Researcher: The target is a bacterial protein containing an RNA polymerase sigma factor 70 region 4 type 2 domain. The binder is a nanobody, and both chains are numbered sequentially.

Target: MDETIYRELKGDLIRYATVLVGPSDAEDVLSTVIARMYKSRRTLSDLESPRPYLMKSVFNEAMDRRRQKRMLPLIDQAIEPADARPDVFDAVLGLPIQQRAAIYLSYWVGMTSDEAARHMGCGPATVRRYLHLAKRKLEGVLDA

Starting nanobody: EVQLVESGGGLVQAGGSLRLSCVASGITVSNSWLAWYRQPPGNERDWVATIFGGLTFYADSVKGRFTVSRDNAKNTLYLQMNSLEPEDTATYYCWDAFNRIWGQGTLVTVSS

Predicted starting complex, target first:
Amino acid sequence: MDETIYRELKGDLIRYATVLVGPSDAEDVLSTVIARMYKSRRTLSDLESPRPYLMKSVFNEAMDRRRQKRMLPLIDQAIEPADARPDVFDAVLGLPIQQRAAIYLSYWVGMTSDEAARHMGCGPATVRRYLHLAKRKLEGVLDA
Amino acid sequence: EVQLVESGGGLVQAGGSLRLSCVASGITVSNSWLAWYRQPPGNERDWVATIFGGLTFYADSVKGRFTVSRDNAKNTLYLQMNSLEPEDTATYYCWDAFNRIWGQGTLVTVSS
């Protein structure tokens, strides 16, 4: 039962985690979220709404890691893309993490601003502002 | 294994239209972050358009002339190019941002 539920959700959760923390850390975020759920003696089949629960958990873990990263030294900035072309994914990772969440939840998941706001712990007007800023930044970076 | 194969390029007169295709295998286009890039002769690759979930973005140079879309049944990404100009001459590539995979490219030549 848990394996079936997880298999259905894993793709979406990894994609969300990748948007929030990048491809190198995305699987670790998801593993941490799942391990924490089982440490709390919960299983996926115990959840009334496993997708919203796990997505919120991914968001919270990503935010925790963002706060912790502010206290770590930068490790490596030496490698540039061979052709210096902006990577669509690198452009997304250049956004503040809350803007990344807002754009994913609104456009990929199809949440309303109210739903995304509840997910992110902010107001719907704040979500709309994040979306505006994110779209402008992405267009500017990709078109540069 | 992920593969992206572009097609539909060719020679077209200025003002004409062309539709490029990018057929994907190993991924599902509805579940992917996809983009079109182009490389003009002797220049670097430039971003053209992105489709990511329900969101599309376009470079200023192509806004209003190019449209990106998907056909999920054919697992194909499209770039509809209208009002073509000689400056649009380039090799066009599709790009899967999640897997960081390029296609082989398809050449578009716009004659004046």

Where is the site?

Modeller: It spans a helical surface, including the target's R15, F89, I103, Y104, Y107, W108 and K135, and a loop carrying D87. The structures and outcomes here all come from prediction, with no binding measured.

Researcher: The first step is F52->Y + L55->N, in CDR2. F52 packs against the target's I103, Y104 and W108, and L55 against I103, Y107 and K135. What is the predicted impact on binding strength?

Modeller: It decreases, and no reliable pose emerges. Both substitutions add polar groups to a largely hydrophobic patch, which may be costly, but their effects can't be separated.

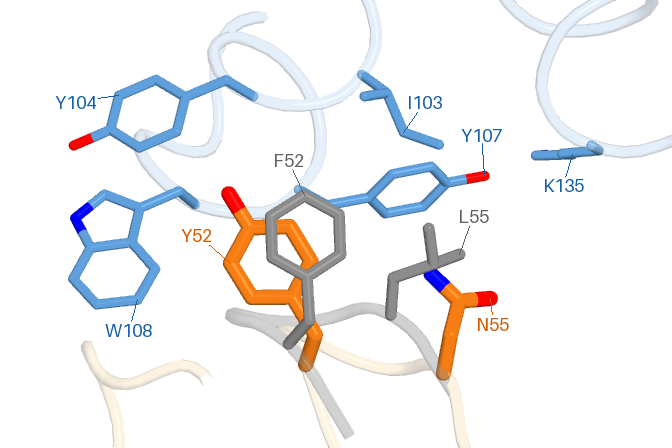
F52->Y + L55->N near the target's I103, Y104, Y107, W108 and K135, with old side chains gray, new ones orange and target residues blue. Only one of the repeated predictions is pictured each time, with dashes for its possible hydrogen bonds; the description keeps to bonds found in a majority of the models.

Researcher: Take W33->A + G53->E. W33, in CDR1, rests on the target's F89 and V92, while G53 grazes Y107 and W108. Is this variant expected to bind worse?

Modeller: Yes, worse, with its placement uncertain. Alanine removes a broad hydrophobic ring, and glutamate adds bulk and charge beside aromatics. Either could be responsible.

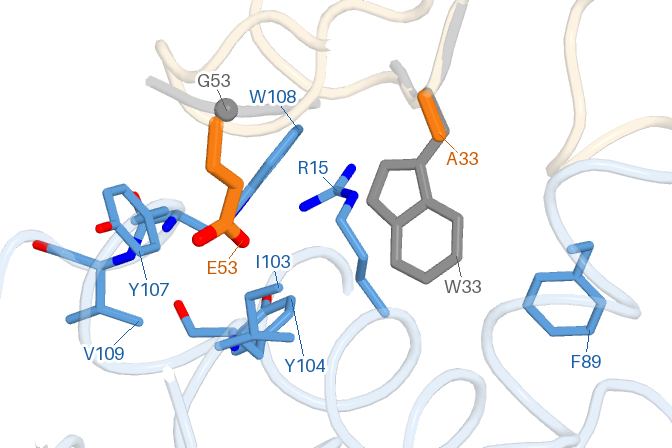
W33->A + G53->E, overlaid on the earlier pose, near the target's F89, Y107 and W108.

Researcher: F57, in CDR2, lies against the target's K135, L138 and E139, and F98, in CDR3, against R15. Would F57->Y + F98->Y disrupt predicted binding?

Modeller: Yes, it weakens, and the model can't settle on a pose. Each ring gains only a hydroxyl, and the contacts don't show which matters.

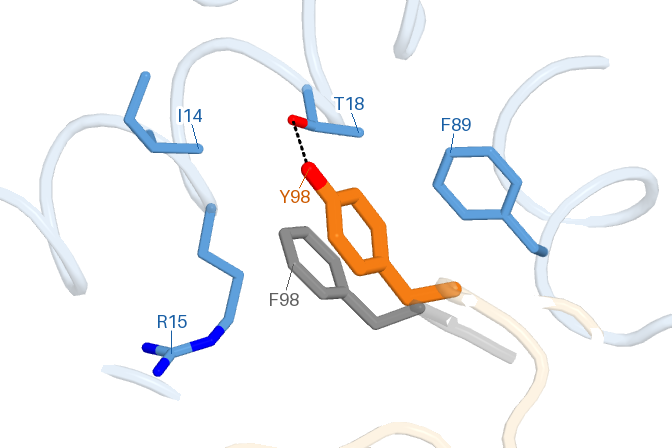
F98->Y beside the target's I14, R15, T18 and F89.

Researcher: F52 sits on the target's I103, Y104 and W108, and CDR3's N99 has no lasting contact. Is computed binding gained or reduced with F52->L + N99->T?

Modeller: Gained, by a large margin, so this becomes the current lead. L52 only brushes the target and T99 makes no consistent contact, but W33 now reaches the target's I103 and Y104, and F98 reaches V19. The binder's G54 loses a backbone hydrogen bond to Y107, and its K63 a salt bridge to E139. The smaller leucine may let W33 settle in, though threonine could contribute too.

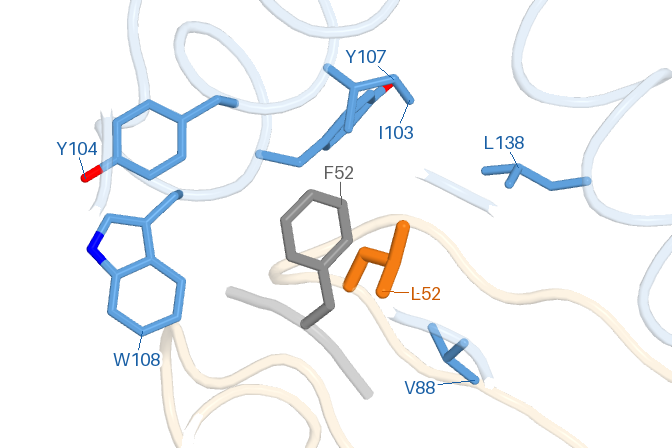
F52->L among the target's V88, I103, Y104, Y107, W108 and L138.

Researcher: L55 now leans on the target's Y107 and K135, and CDR3's A97 skims F89. How does L55->Y + A97->L affect predicted binding strength?

Modeller: It falls sharply. Y55 keeps Y107 but loses K135. L97 presses on the target's V88 and F89, while F98 loses F89, so added bulk may be displacing a useful neighbour.

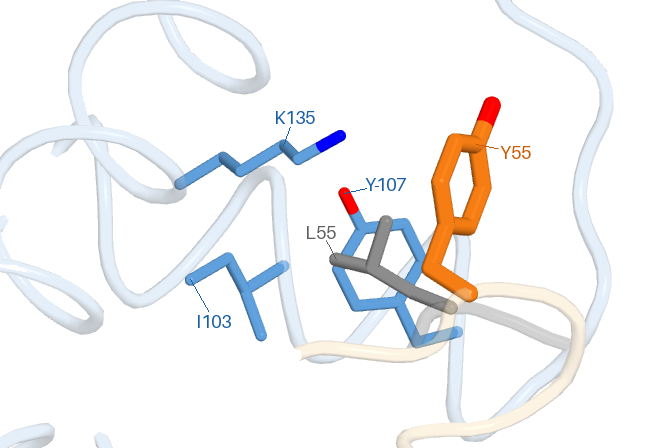
L55->Y beside the target's I103, Y107 and K135.

Researcher: CDR1's N31 lightly touches the target's Y107 and W108, and F98 nestles among R15, V19, F89 and W108. Is N31->G + F98->P predicted to bind worse?

Modeller: Yes, far worse, with no dependable pose. Proline removes a well-surrounded ring and constrains the backbone, a plausible cause, although glycine may also loosen CDR1.

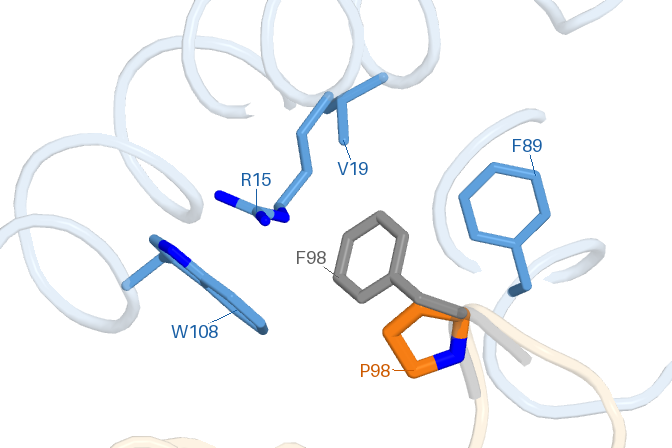
F98->P, overlaid on the earlier pose, with the target's R15, V19, F89 and W108.

Researcher: With F98 in those same surroundings, would F98->Y alone disrupt binding in the model?

Modeller: Yes, severely, and the pose becomes uncertain. In this lead, the pocket may lack room or a hydrogen-bond partner for the hydroxyl.

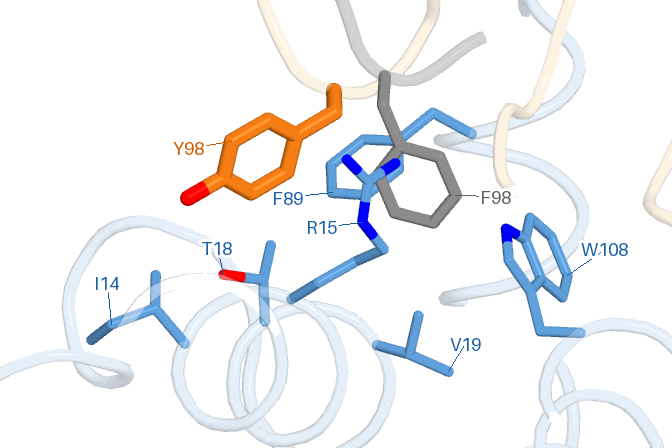
F98->Y near the target's R15, V19, F89 and W108.

Researcher: G53 just meets the target's Y107. CDR3's R100 forms salt bridges with D87 and D90 and rests on F89. Is predicted binding gained or reduced with G53->L + R100->E?

Modeller: Greatly reduced, with no clear pose. Glutamate would face two aspartates, probably turning attraction into repulsion, and leucine may also crowd a spot suited to glycine.

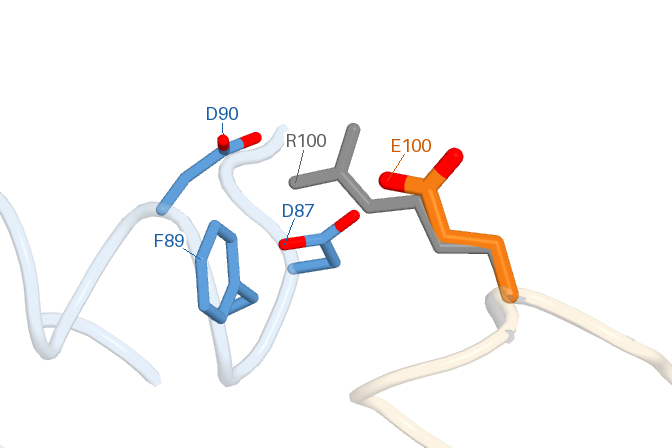
R100->E, overlaid on the earlier pose, with the target's D87, F89 and D90.

Researcher: W33 now spans the target's V19, V92, I103, Y104 and W108, while CDR2's T56 grazes K135. What does W33->L + T56->E do to computed binding strength?

Modeller: It decreases. L33 touches the target's V88, F89 and W108, and E56 finds no stable partner. The binder's N31 and S32 gain backbone hydrogen bonds and L52 meets the target's I103, but R100 leaves F89. Leucine probably can't cover what tryptophan does, though it isn't tested alone.

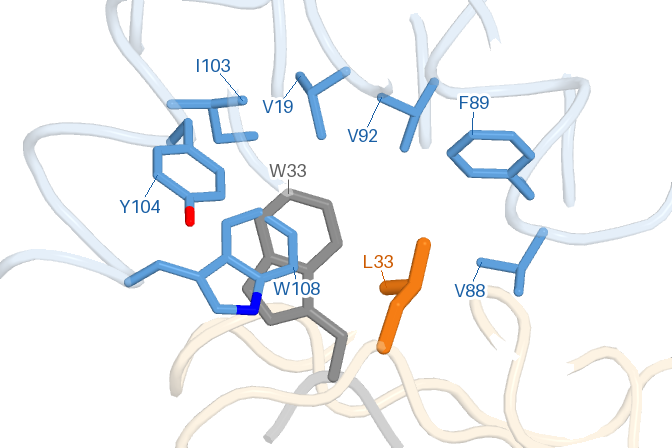
W33->L amid the target's V88, F89, I103, Y104 and W108.

Researcher: F57 contacts the target's K135, L138 and E139, and F98 still contacts R15, V19, F89 and W108. Should we expect F57->K + F98->W to bind worse?

Modeller: Yes, much worse, and it can't be placed reliably. Lysine gives up a flat packing surface and brings positive charge near K135, while tryptophan may overfill its pocket.

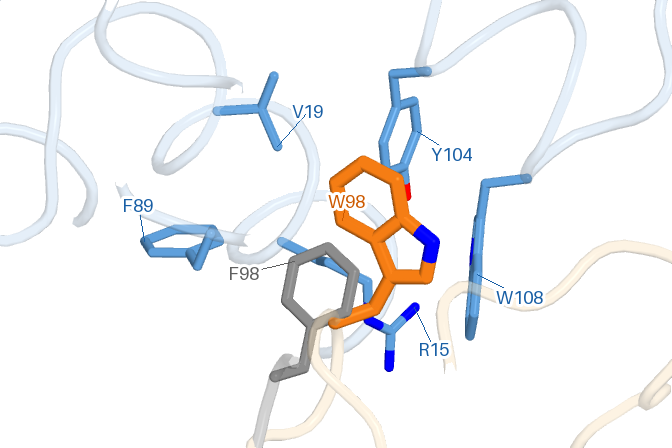
F98->W with the target's R15, V19, F89, Y104 and W108.

Researcher: In CDR2, L55 lies on the target's Y107 and K135, and A59 brushes D143. Would L55->Q + A59->R disrupt predicted binding?

Modeller: No, it looks undisturbed, and the current lead stays. Q55 keeps only Y107, R59 forms a salt bridge with the target's D143, L52 packs against Y107, and K63 regains E139. Exposed salt bridges often add little because water competes for the charges, or gains and losses may cancel.

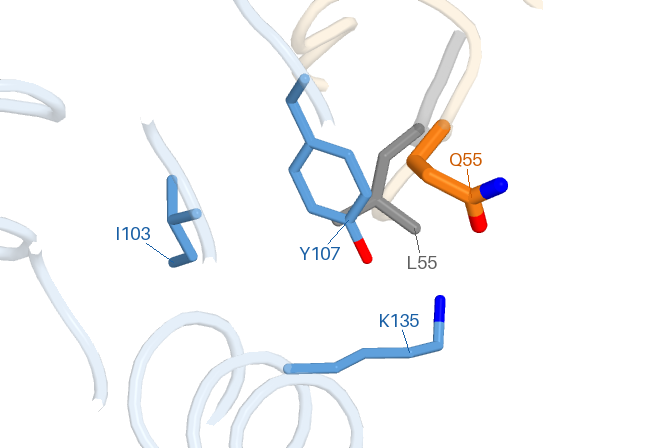
L55->Q near the target's I103, Y107 and K135.

Researcher: L52 makes light contact with the target's V88, I103, Y107 and L138. Is modelled binding gained or reduced with L52->Y?

Modeller: Heavily reduced, without a trustworthy pose. Both variants with tyrosine here fare poorly, suggesting that a large ring with a polar tip doesn't suit this hydrophobic space.

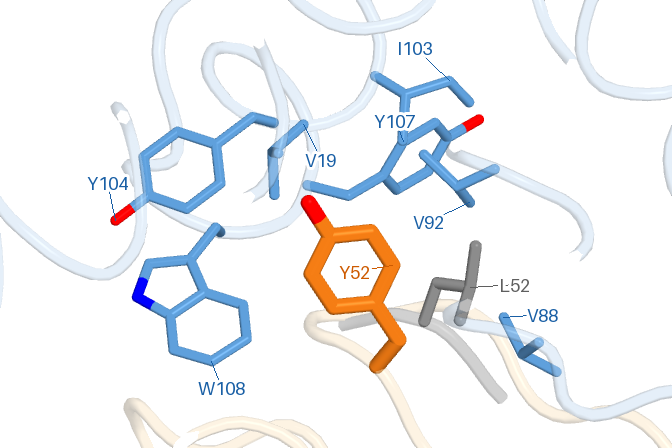
L52->Y among the target's V88, I103, Y104, Y107 and W108.

Researcher: CDR1's S32 skims the target's W108, and CDR3's W95 covers D87 and V88. What is the predicted effect of S32->R + W95->M?

Modeller: Binding strength increases, making this the current lead. R32 lies against the target's W108, despite the like charge of R15 nearby, and M95 keeps D87. W33 gains a hydrogen bond to the backbone of Y107, L52 packs against I103, and A97 against V88. Arginine suits aromatic faces, and flexible methionine may ease the fit, but the credit can't be divided.

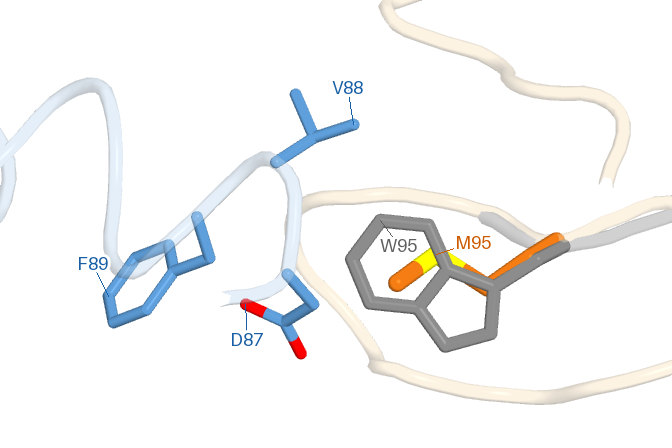
W95->M beside the target's D87, V88 and F89.

Researcher: F98 now touches the target's R15, V19, F89, Y104 and W108. On this lead, is F98->Y predicted to bind worse?

Modeller: No, better, and it becomes the current lead. Y98 keeps R15, F89 and W108, and R100 adds packing against the target's D87. The contacts don't explain the reversal. Only R32 and M95 distinguish this from the earlier solo substitution, so they may reshape the fit enough to admit the hydroxyl.

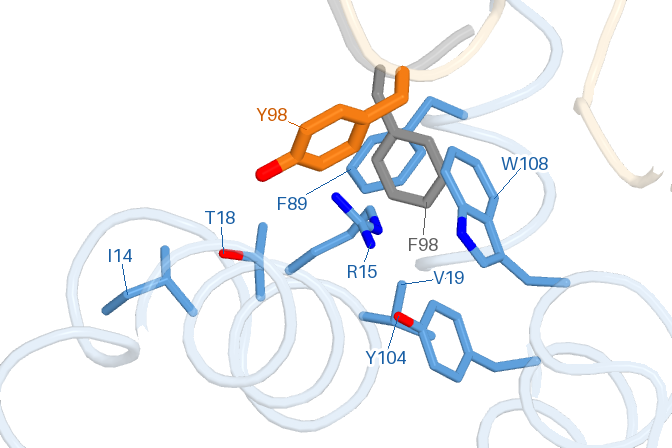
F98->Y near the target's R15, V19, F89, Y104 and W108.

Researcher: R32 rests on the target's W108. Would R32->I disrupt computed binding?

Modeller: Yes, it weakens. I32 holds no lasting contact, which suggests that arginine's reach and flat, charged tip suit that ring better than a short, branched hydrocarbon.

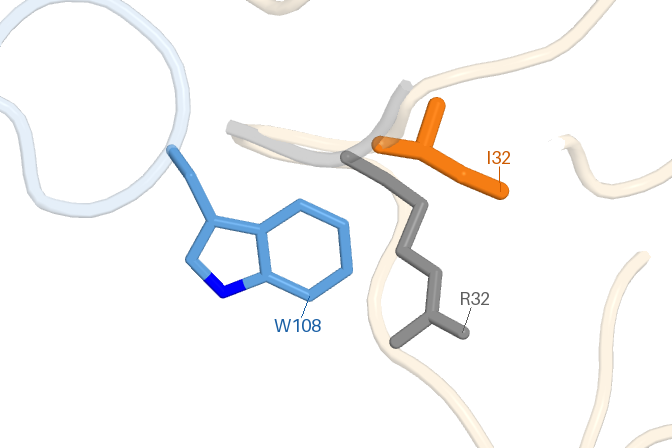
R32->I beside the target's W108.

Researcher: L55 still meets the target's Y107 and K135. Is predicted binding gained or reduced with L55->V?

Modeller: Neither; it's about unchanged, so the current lead stays. V55 keeps only Y107, which L52 now also packs against. W33 loses its hydrogen bond and F57 loses the target's L142. This position seems to tolerate a smaller side chain.

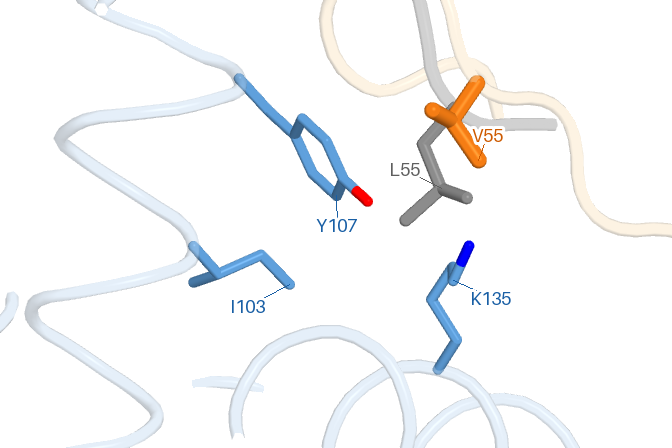
L55->V near the target's I103, Y107 and K135.

Researcher: Which design is best overall?

Modeller: The one carrying S32->R + F52->L + W95->M + F98->Y + N99->T. It is predicted to bind far better than the start, with a confidently modelled interface.

Final nanobody: EVQLVESGGGLVQAGGSLRLSCVASGITVSNRWLAWYRQPPGNERDWVATILGGLTFYADSVKGRFTVSRDNAKNTLYLQMNSLEPEDTATYYCMDAYTRIWGQGTLVTVSS

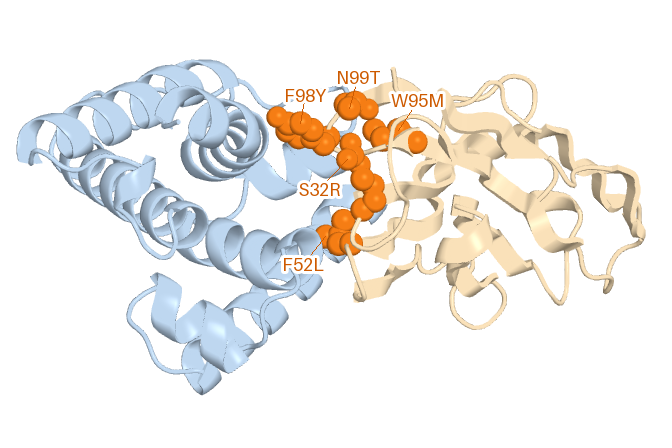
The final complex, with the target pale blue, the binder pale orange and side chains that differ from the start as orange spheres.

Researcher: What does this target want from a binder?

Modeller: The predictions favor broad aromatic packing, with the binder's W33 across the target's F89, V92, I103, Y104 and W108, and F57 along K135, L138, E139 and L142. Binder position 98 suits a six-membered ring against R15, F89 and W108, with tyrosine favored only alongside R32 and M95. Arginine fits at 32, on the target's W108, and at 100, facing D87 and D90. A compact leucine suits 52, while 55 is more forgiving.

They argue against tyrosine at 52 and isoleucine at 32. Less certainly, since these come from paired substitutions, they disfavor shrinking W33, replacing F57, adding bulk at 53 or 97, proline or tryptophan at 98, and negative charge at 100.